The starting design was a 94-residue minibinder whose three helices lay against a DUF4142 domain-containing protein from Thauera.

Target sequence: MAPHLTLASLLLVFAAGMTAQVHAADQQASTLSREACALVRHDIDAVSARIREAMAEHAKVPMRAADYETLAAALDSHFEALHTNRPTAGTQRVQASVLLSDMRDSVALMRRAARLDARQLAVLRIEQDHRLYELLLKTLDCAETPPTPNTADTAISR

Starting binder sequence: DDDDDDDELLEELYRRLRRYFLAKAKEVSDSDNPLEYIRKMFKDFPDKAEKYLSKHAGDDGLDDIFSVFLQAWIFMSKKLRDIIEDSDDDDDDD

Modelled complex:
């Protein structure tokens, strides 16, 4: 097996091979109400801001256990809100569930891991998980696709 | 008509991603500073994923590929946790 693997190469090979063959057994497009999407975007942005603020505040002085616990409590409230407004159908339901589960597991580690570097890893995991959740949000059908027959926009059908 | 082939392709993607991430986890474990290695590894990841998903938005099957990627990602995430938290020099030959 060639060790020159890149993530992009793996995804490209399988995307090219799979896009023509995927079967939509679960055909519900994952849709959130316009309000739920706005709340999800708000909480995702808040998670990003809280992590960014904590990293900037501790650029010179490493976080201690209490600092991780304070950040964890703040992130927990945002993860609760994301859970409340999560997609409940389609492929995005599972995607959101696995990401939120990993973020909640990481918050638990921020509070209770014996090693400070394990707590720091938990923050890095959350940072990546929330960015993946942002990508998931881009695949959701929110206010960008009105549910009604849109005579004005479809009339733009150009 | 091609349901079994789609499942086989998704399973092969998962195996290749898992192997890729296991190789990365070994590099982390072998490094002088595992946490810093992880930080470097994570630096470019969201940008590459975002660019790929944006370019292929709307393509059939992308959701399933992303789901498989997320499962492999979570596997690696937990493996990295084990490396950092334990540091007991246990050999893991899975």
């Amino acid at each position: 097996m060639a060790p020159h693997l890149t993530l992009a190469s793996l995804l490209l090979v399988f995307a090219a091979g799979m896009t023509a063959q995927v079967h939509a057994a679960d055909q519900q497009a994952s849709t959130l109400s316009r309000e739920a999407c706005a709340l999800v975007r708000h909480d995702i942005d808040a998670v990003s801001a809280r992590i960014r603020e904590a990293m900037a505040e501790h650029a010179k002085v490493p976080m201690r256990a209490a600092d991780y616990e304070t950040l964890a409590a703040a992130l927990d409230s945002h993860f609760e809100a994301l859970h409340t407004n999560r997609p409940t159908a389609g492929t995005q339901r599972v995607q959101a569930s696995v990401l939120l589960s990993d973020m909640r597991d990481s918050v638990a580690l921020m509070r209770r891991a014996a090693r400070l570097d394990a707590r720091q890893l938990a923050v890095l995991r959350i940072e990546q998980d929330h960015r993946l959740y942002e990508l998931l949000l881009k695949t959701l059908d929110c206010a960008e696709t009105p549910p009604t027959p849109n005579t004005a926009d479809t009339a733009i059908s150009r | 008509d091609d349901d079994d082939d789609d499942d086989e392709l998704l399973e092969e993607l998962y195996r290749r991603l898992r192997r890729y991430f296991l190789a990365k986890a070994k590099e982390v474990s072998d490094s002088d500073n595992p946490l810093e290695y992880i930080r470097k590894m994570f630096k470019d990841f969201p940008d590459k994923a975002e660019k790929y998903l944006s370019k292929h938005a709307g393509d059939d099957g992308l959701d399933d590929i992303f789901s498989v990627f997320l499962q492999a990602w979570i596997f690696m995430s937990k493996k990295l946790r084990d490396i950092i938290e334990d540091s007991d020099d246990d050999d893991d030959d899975d």

Binder helix 1 rested on the target's greasy N-terminal stretch, around F14 and M18. Helix 2 ran along target L121 to L135, while helix 3 reached from target T91, Q92 and Q95 across to A118. All structures and outcomes described here were computed, and none was measured. Each variant was compared with the baseline, the best design so far, and every replacement refers to a binder position.

## D6A+L70A

D6, in helix 1, touched target Q21, and L70, in helix 3, rested on target Q95, L99 and L132. The variant came out far behind in the prediction and could not be placed reliably. Alanine probably left a hollow at position 70, although D6A may have contributed.

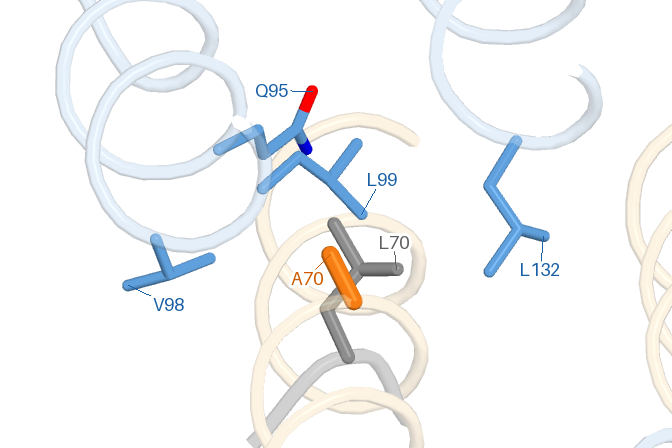
L70A beside target Q95, L99 and L132, overlaid on the earlier pose, with the old side chain gray, the new one orange and target residues blue. Dashes in these pictures mark polar contacts in a single prediction; some don't hold up in repeat predictions, and the text doesn't count them.

## E50R+L53F+F66Y

In helix 2, E50 formed salt bridges with target R131 and K138, and both it and L53 touched target L135. F66, in helix 3, covered target Q95, L132 and L136. Binding was predicted to weaken sharply, with no dependable pose. Charge repulsion at position 50 or a buried hydroxyl at 66 could have been responsible.

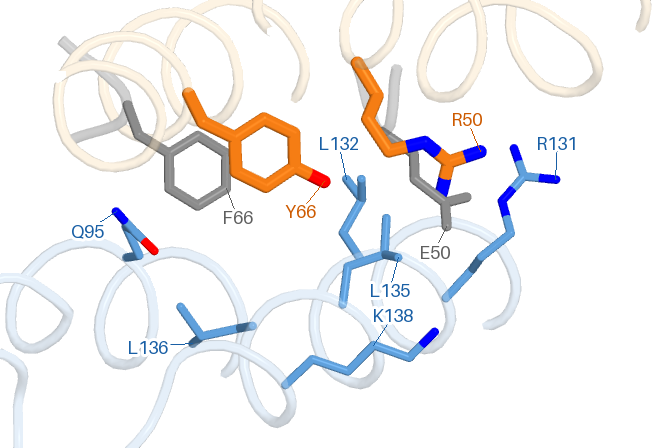
F66Y and E50R with target Q95, R131, L136 and K138.

## L53F+L70M

Both original leucines met target leucines: L53 at L135, and L70 at L99 and L132. This pair underperformed badly in silico. F53 only grazed the target, M70 kept Q95 and L99 but lost L132, and binder S77 lost its hydrogen bond to target D102. Shape therefore seemed to matter as well as hydrophobicity.

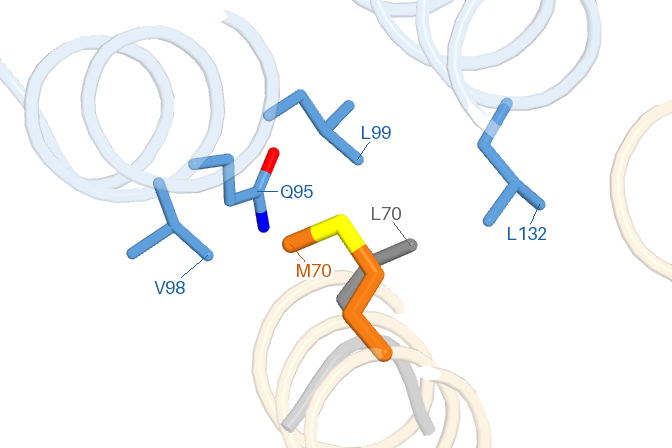
L70M with target Q95, L99 and L132.

## L17I+R19Y+I74H

In helix 1, L17 brushed target L7 and L10, while R19 had no consistent partner. I74, in helix 3, lay against target D102. The combination was computed to be highly unfavorable. No reliable pose emerged, and the original contacts offered little explanation.

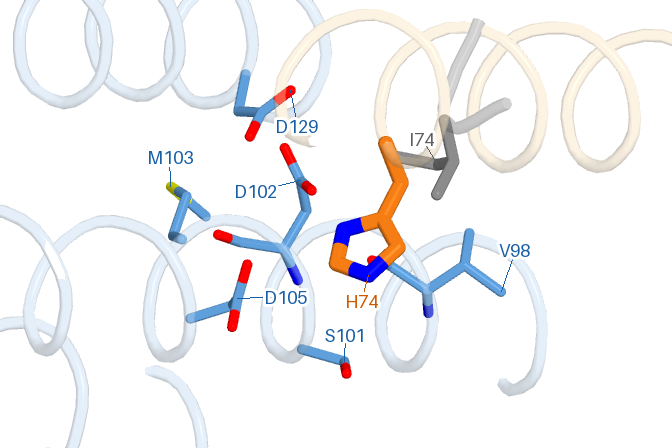
I74H near target V98, D102 and D105, overlaid on the earlier pose.

## A49K+I84L

A49, in helix 2, skimmed target L135, and I84, late in helix 3, nestled against target D117, A118 and L121. The replacements were predicted to be strongly deleterious and left the placement uncertain. A long, charged lysine may have fitted poorly beside L135, or leucine's different branching may have spoiled the fit at 84.

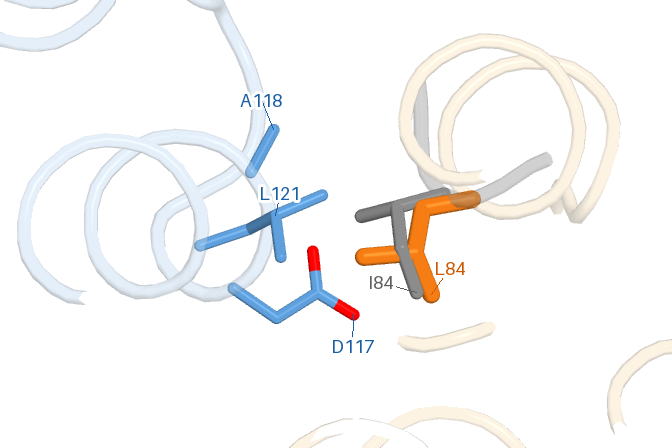
I84L with target D117, A118 and L121.

## D60K+F66L+R81L

Loop residue D60 grazed target V22, and F66 covered target Q95, L132 and L136. R81, in helix 3, touched target L109 and sat near the like-charged R125. In the prediction, this variant fell far behind. The binder shifted: L81 reached target L121 and R125, but L66 lost L132, K60 found no lasting partner and helix 1 shed contacts. Any relief of repulsion apparently did not cover these losses.

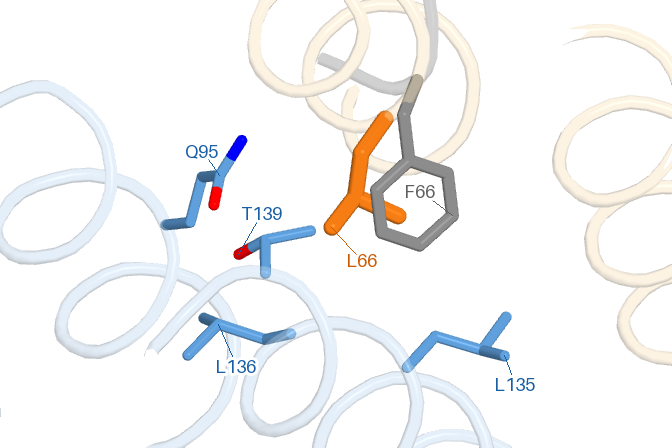
F66L with target Q95, L135 and L136, the old binder overlaid on the new pose.

## L17M+E50L+F69M

L17 lay at the fringe of the interface, E50 paired with target R131 and K138, and F69, in helix 3, touched target L7 and L132. Predicted binding was much weaker. Both methionines settled on target L11, and L50 lay against R131 and L132. Losing the salt bridges plausibly hurt, though the aromatic ring at 69 was lost too.

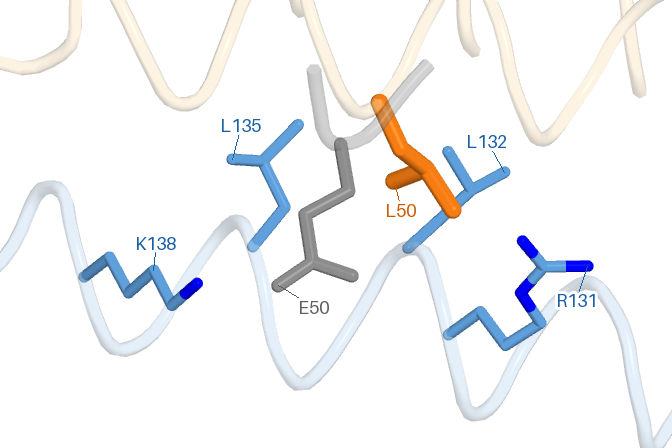
E50L with target R131, L132, L135 and K138.

## L35N+S67Q+I84N

L35, in helix 2, and I84 shared the target patch around D117 and L121, while S67, in helix 3, hydrogen-bonded to target Q95. The variant underperformed by a wide margin in silico and had no trustworthy pose. Polar asparagines probably covered L121 poorly, and glutamine may have been too long at 67.

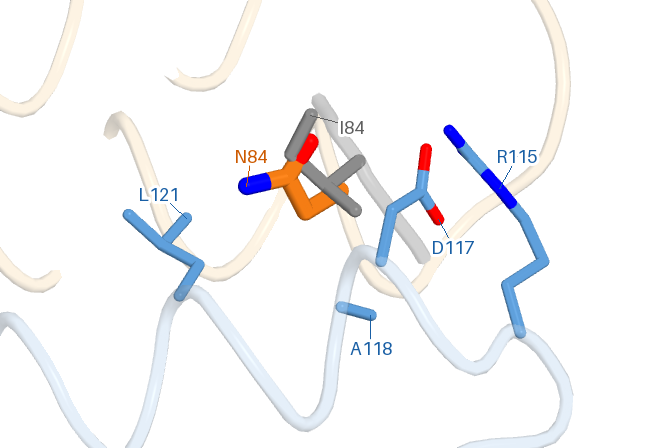
I84N with target D117, A118 and L121.

## I65E

I65, in helix 3, sat against target F14, A15 and M18. This lone replacement was predicted to be severely deleterious, and the binder could not be placed with confidence. The likely cause was a carboxylate facing a nonpolar patch with nothing to offset its charge.

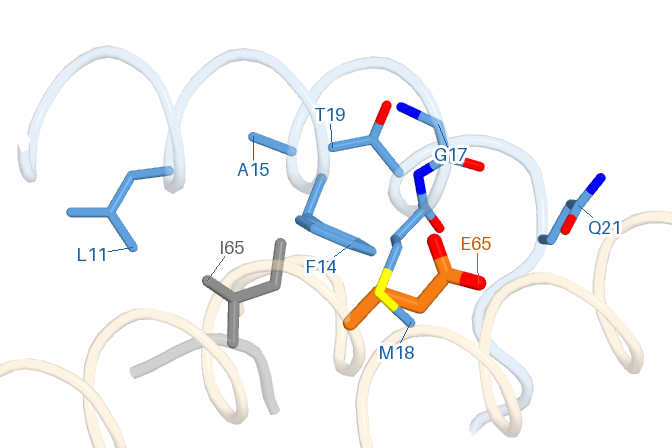
I65E near target F14, A15 and M18, overlaid on the earlier pose.

## R16L+I65M+L70T

R16, in helix 1, and I65 both touched target F14, while L70 rested on target Q95, L99 and L132. Together the replacements were computed to be very unfavorable, leaving no dependable pose. Small, polar threonine may have filled position 70 poorly, but its effect could not be separated from the others.

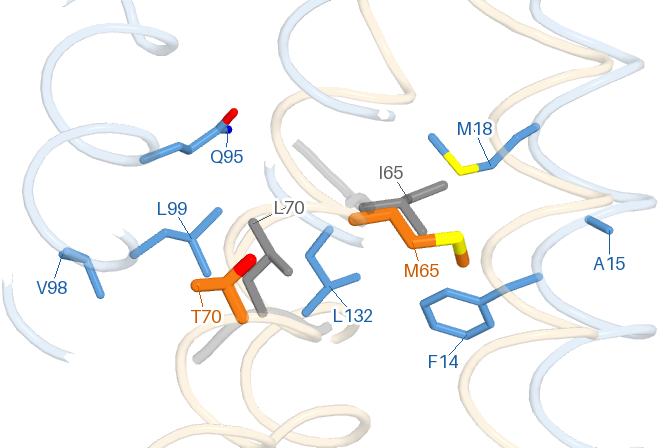
L70T and I65M with target F14, M18, L99 and L132.

## F42M+F45Y

In helix 2, F42 lay on target L124 and Q128, and F45 on target L7 and L132. The variant came out ahead in the prediction and became the baseline. In a shifted pose, M42 touched target L121, L124 and R125, while Y45 had no persistent contact. Helix 1 lost some packing, but binder R39, K43 and P46 gained contacts. Flexible methionine may have helped helix 2 settle, although neither replacement was tested alone.

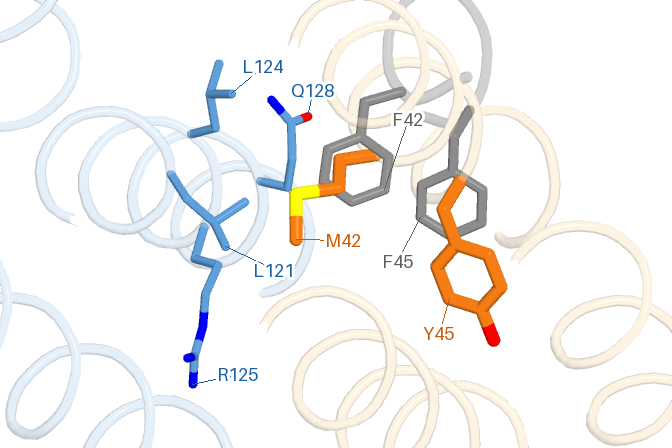
F42M and F45Y with target L121, L124, R125 and Q128, the old binder overlaid on the new pose.

## D63Y+W73L

In helix 3, D63 touched target T91 and hydrogen-bonded to Q92 and, through the backbone, Q95. W73 lay on target Q128 and L132 and hydrogen-bonded to D129. The pair was predicted to weaken binding greatly, and no reliable pose remained. Leucine could not donate a side-chain hydrogen bond to D129, and tyrosine may have crowded the site at 63.

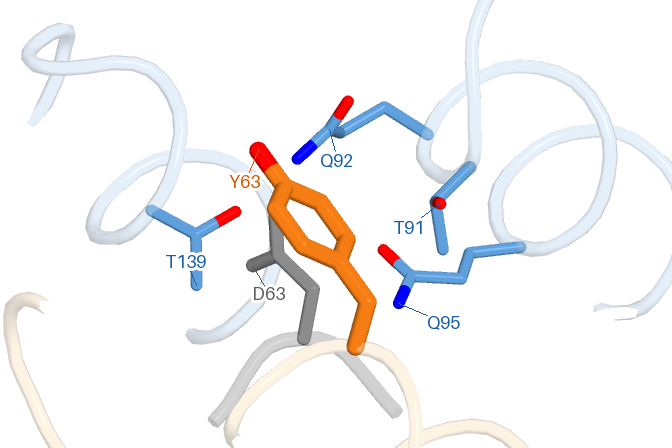
D63Y near target T91, Q92 and Q95, overlaid on the earlier pose.

## K43N+F66V

K43, in helix 2, made a backbone hydrogen bond with target R131, and F66 now covered target Q95, L135 and L136. The variant trailed the baseline by far in silico, with its placement unresolved. Valine was probably too small to span the two leucines, though K43N could have shared the blame.

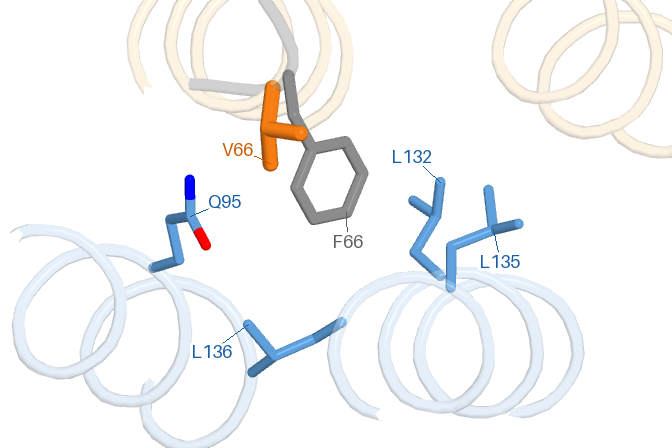
F66V near target Q95, L135 and L136, overlaid on the earlier pose.

## P46V

P46, within helix 2, touched target Q128, R131 and L132. The replacement was predicted to be beneficial and was carried into the baseline. V46 kept the same partners, but the pose shifted. Binder E50 paired with target R131 in place of K138, and S77 regained its hydrogen bond to target D102. Removing proline may have made the helix more regular while preserving a compact nonpolar contact.

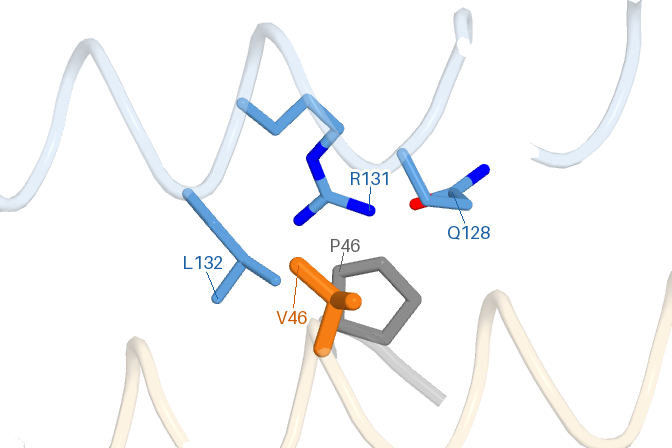
P46V with target Q128, R131 and L132.

## D3V+L10I+K43H

In helix 1, D3 had no regular partner and L10 touched target F14. K43 now only brushed target Q128 and R131. The set was predicted to be roughly neutral and was not kept. As the pose moved, V3 stayed free, I10 met target M18 and H43 met Q128. Binder D88 gained a salt bridge with target R115, perhaps offsetting contacts lost by binder S77 and I84.

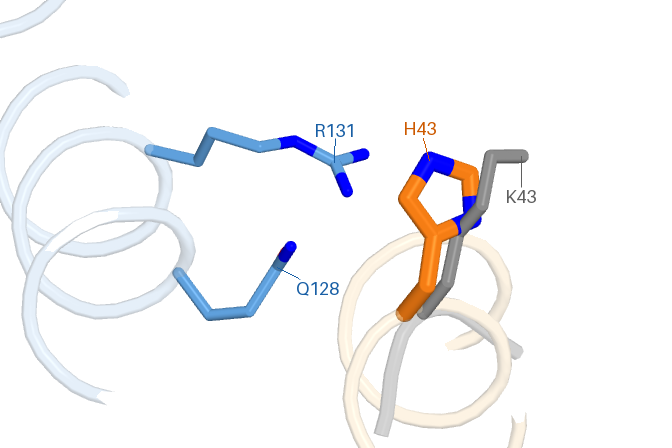
K43H with target Q128 and R131, the old binder overlaid on the new pose.

## L10V+W73Y+D88H

L10 touched target F14, W73 lay on target Q128 and L132 while bonding to D129, and loop residue D88 skimmed target A114 and R115. This variant outperformed the baseline in silico and replaced it. In an adjusted pose, Y73 kept tryptophan's partners and added hydrogen bonds to the target backbone at R125 and D129. H88 leaned on R115, while V10 lost steady contact. A ring bearing a hydroxyl may have suited this partly polar site, but the credit could not be assigned to one replacement.

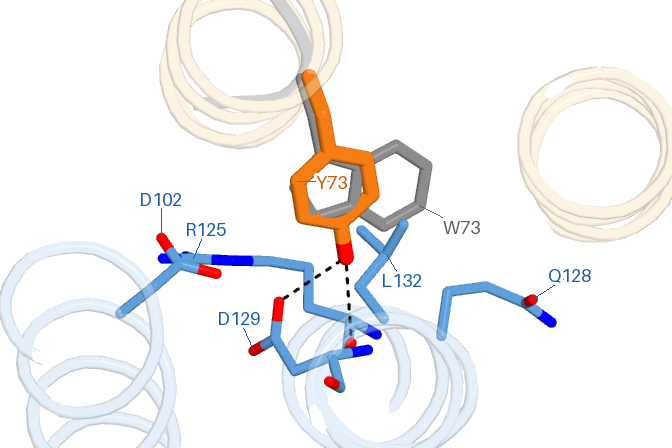
W73Y with target R125, Q128, D129 and L132, the old binder overlaid on the new pose.

## What the predictions favored

The best design carried L10V+F42M+F45Y+P46V+W73Y+D88H. It came out far ahead of the start in the prediction, with a confidently modelled interface.

Final binder sequence: DDDDDDDELVEELYRRLRRYFLAKAKEVSDSDNPLEYIRKMMKDYVDKAEKYLSKHAGDDGLDDIFSVFLQAYIFMSKKLRDIIEDSHDDDDDD

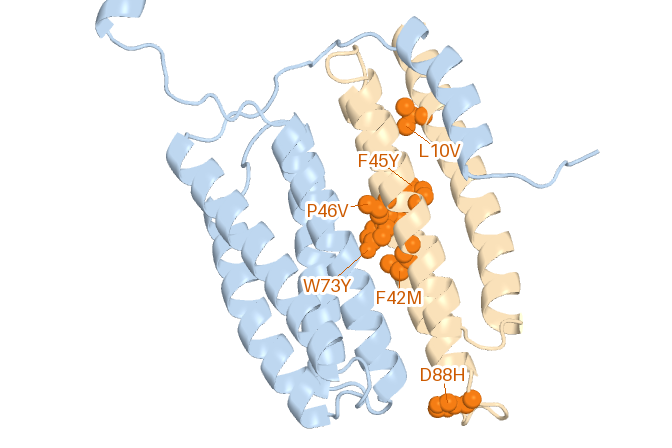
The final complex, with the target pale blue, the binder pale orange and side chains that differ from the start as orange spheres.

The predictions favored a well-fitted nonpolar core on binder helices 2 and 3: I65 against target M18, F66 on L135 and L136, L70 on L99 and L132, and L35 and I84 around L121. Compact valine outperformed proline at 46, and flexible methionine at 42 accompanied a gain. Helix 1 contacts appeared more negotiable.

Among this core, the favored designs met polar target groups with matching partners. Binder D47 and E50 supplied acids for target R131, D63 and S67 bonded to Q92 and Q95, and S77 bonded to D102 and R125. Position 73 appeared to need an aromatic hydrogen-bond donor for target D129.

The clearest thing to avoid was an acid at 65, the only predicted loss traced to a single replacement. With less certainty, since other changes came along, the predictions also disfavored shrinking or reshaping F66, L70 and I84, placing polar groups against target L121, and giving up the acid at 50 or the donor at 73.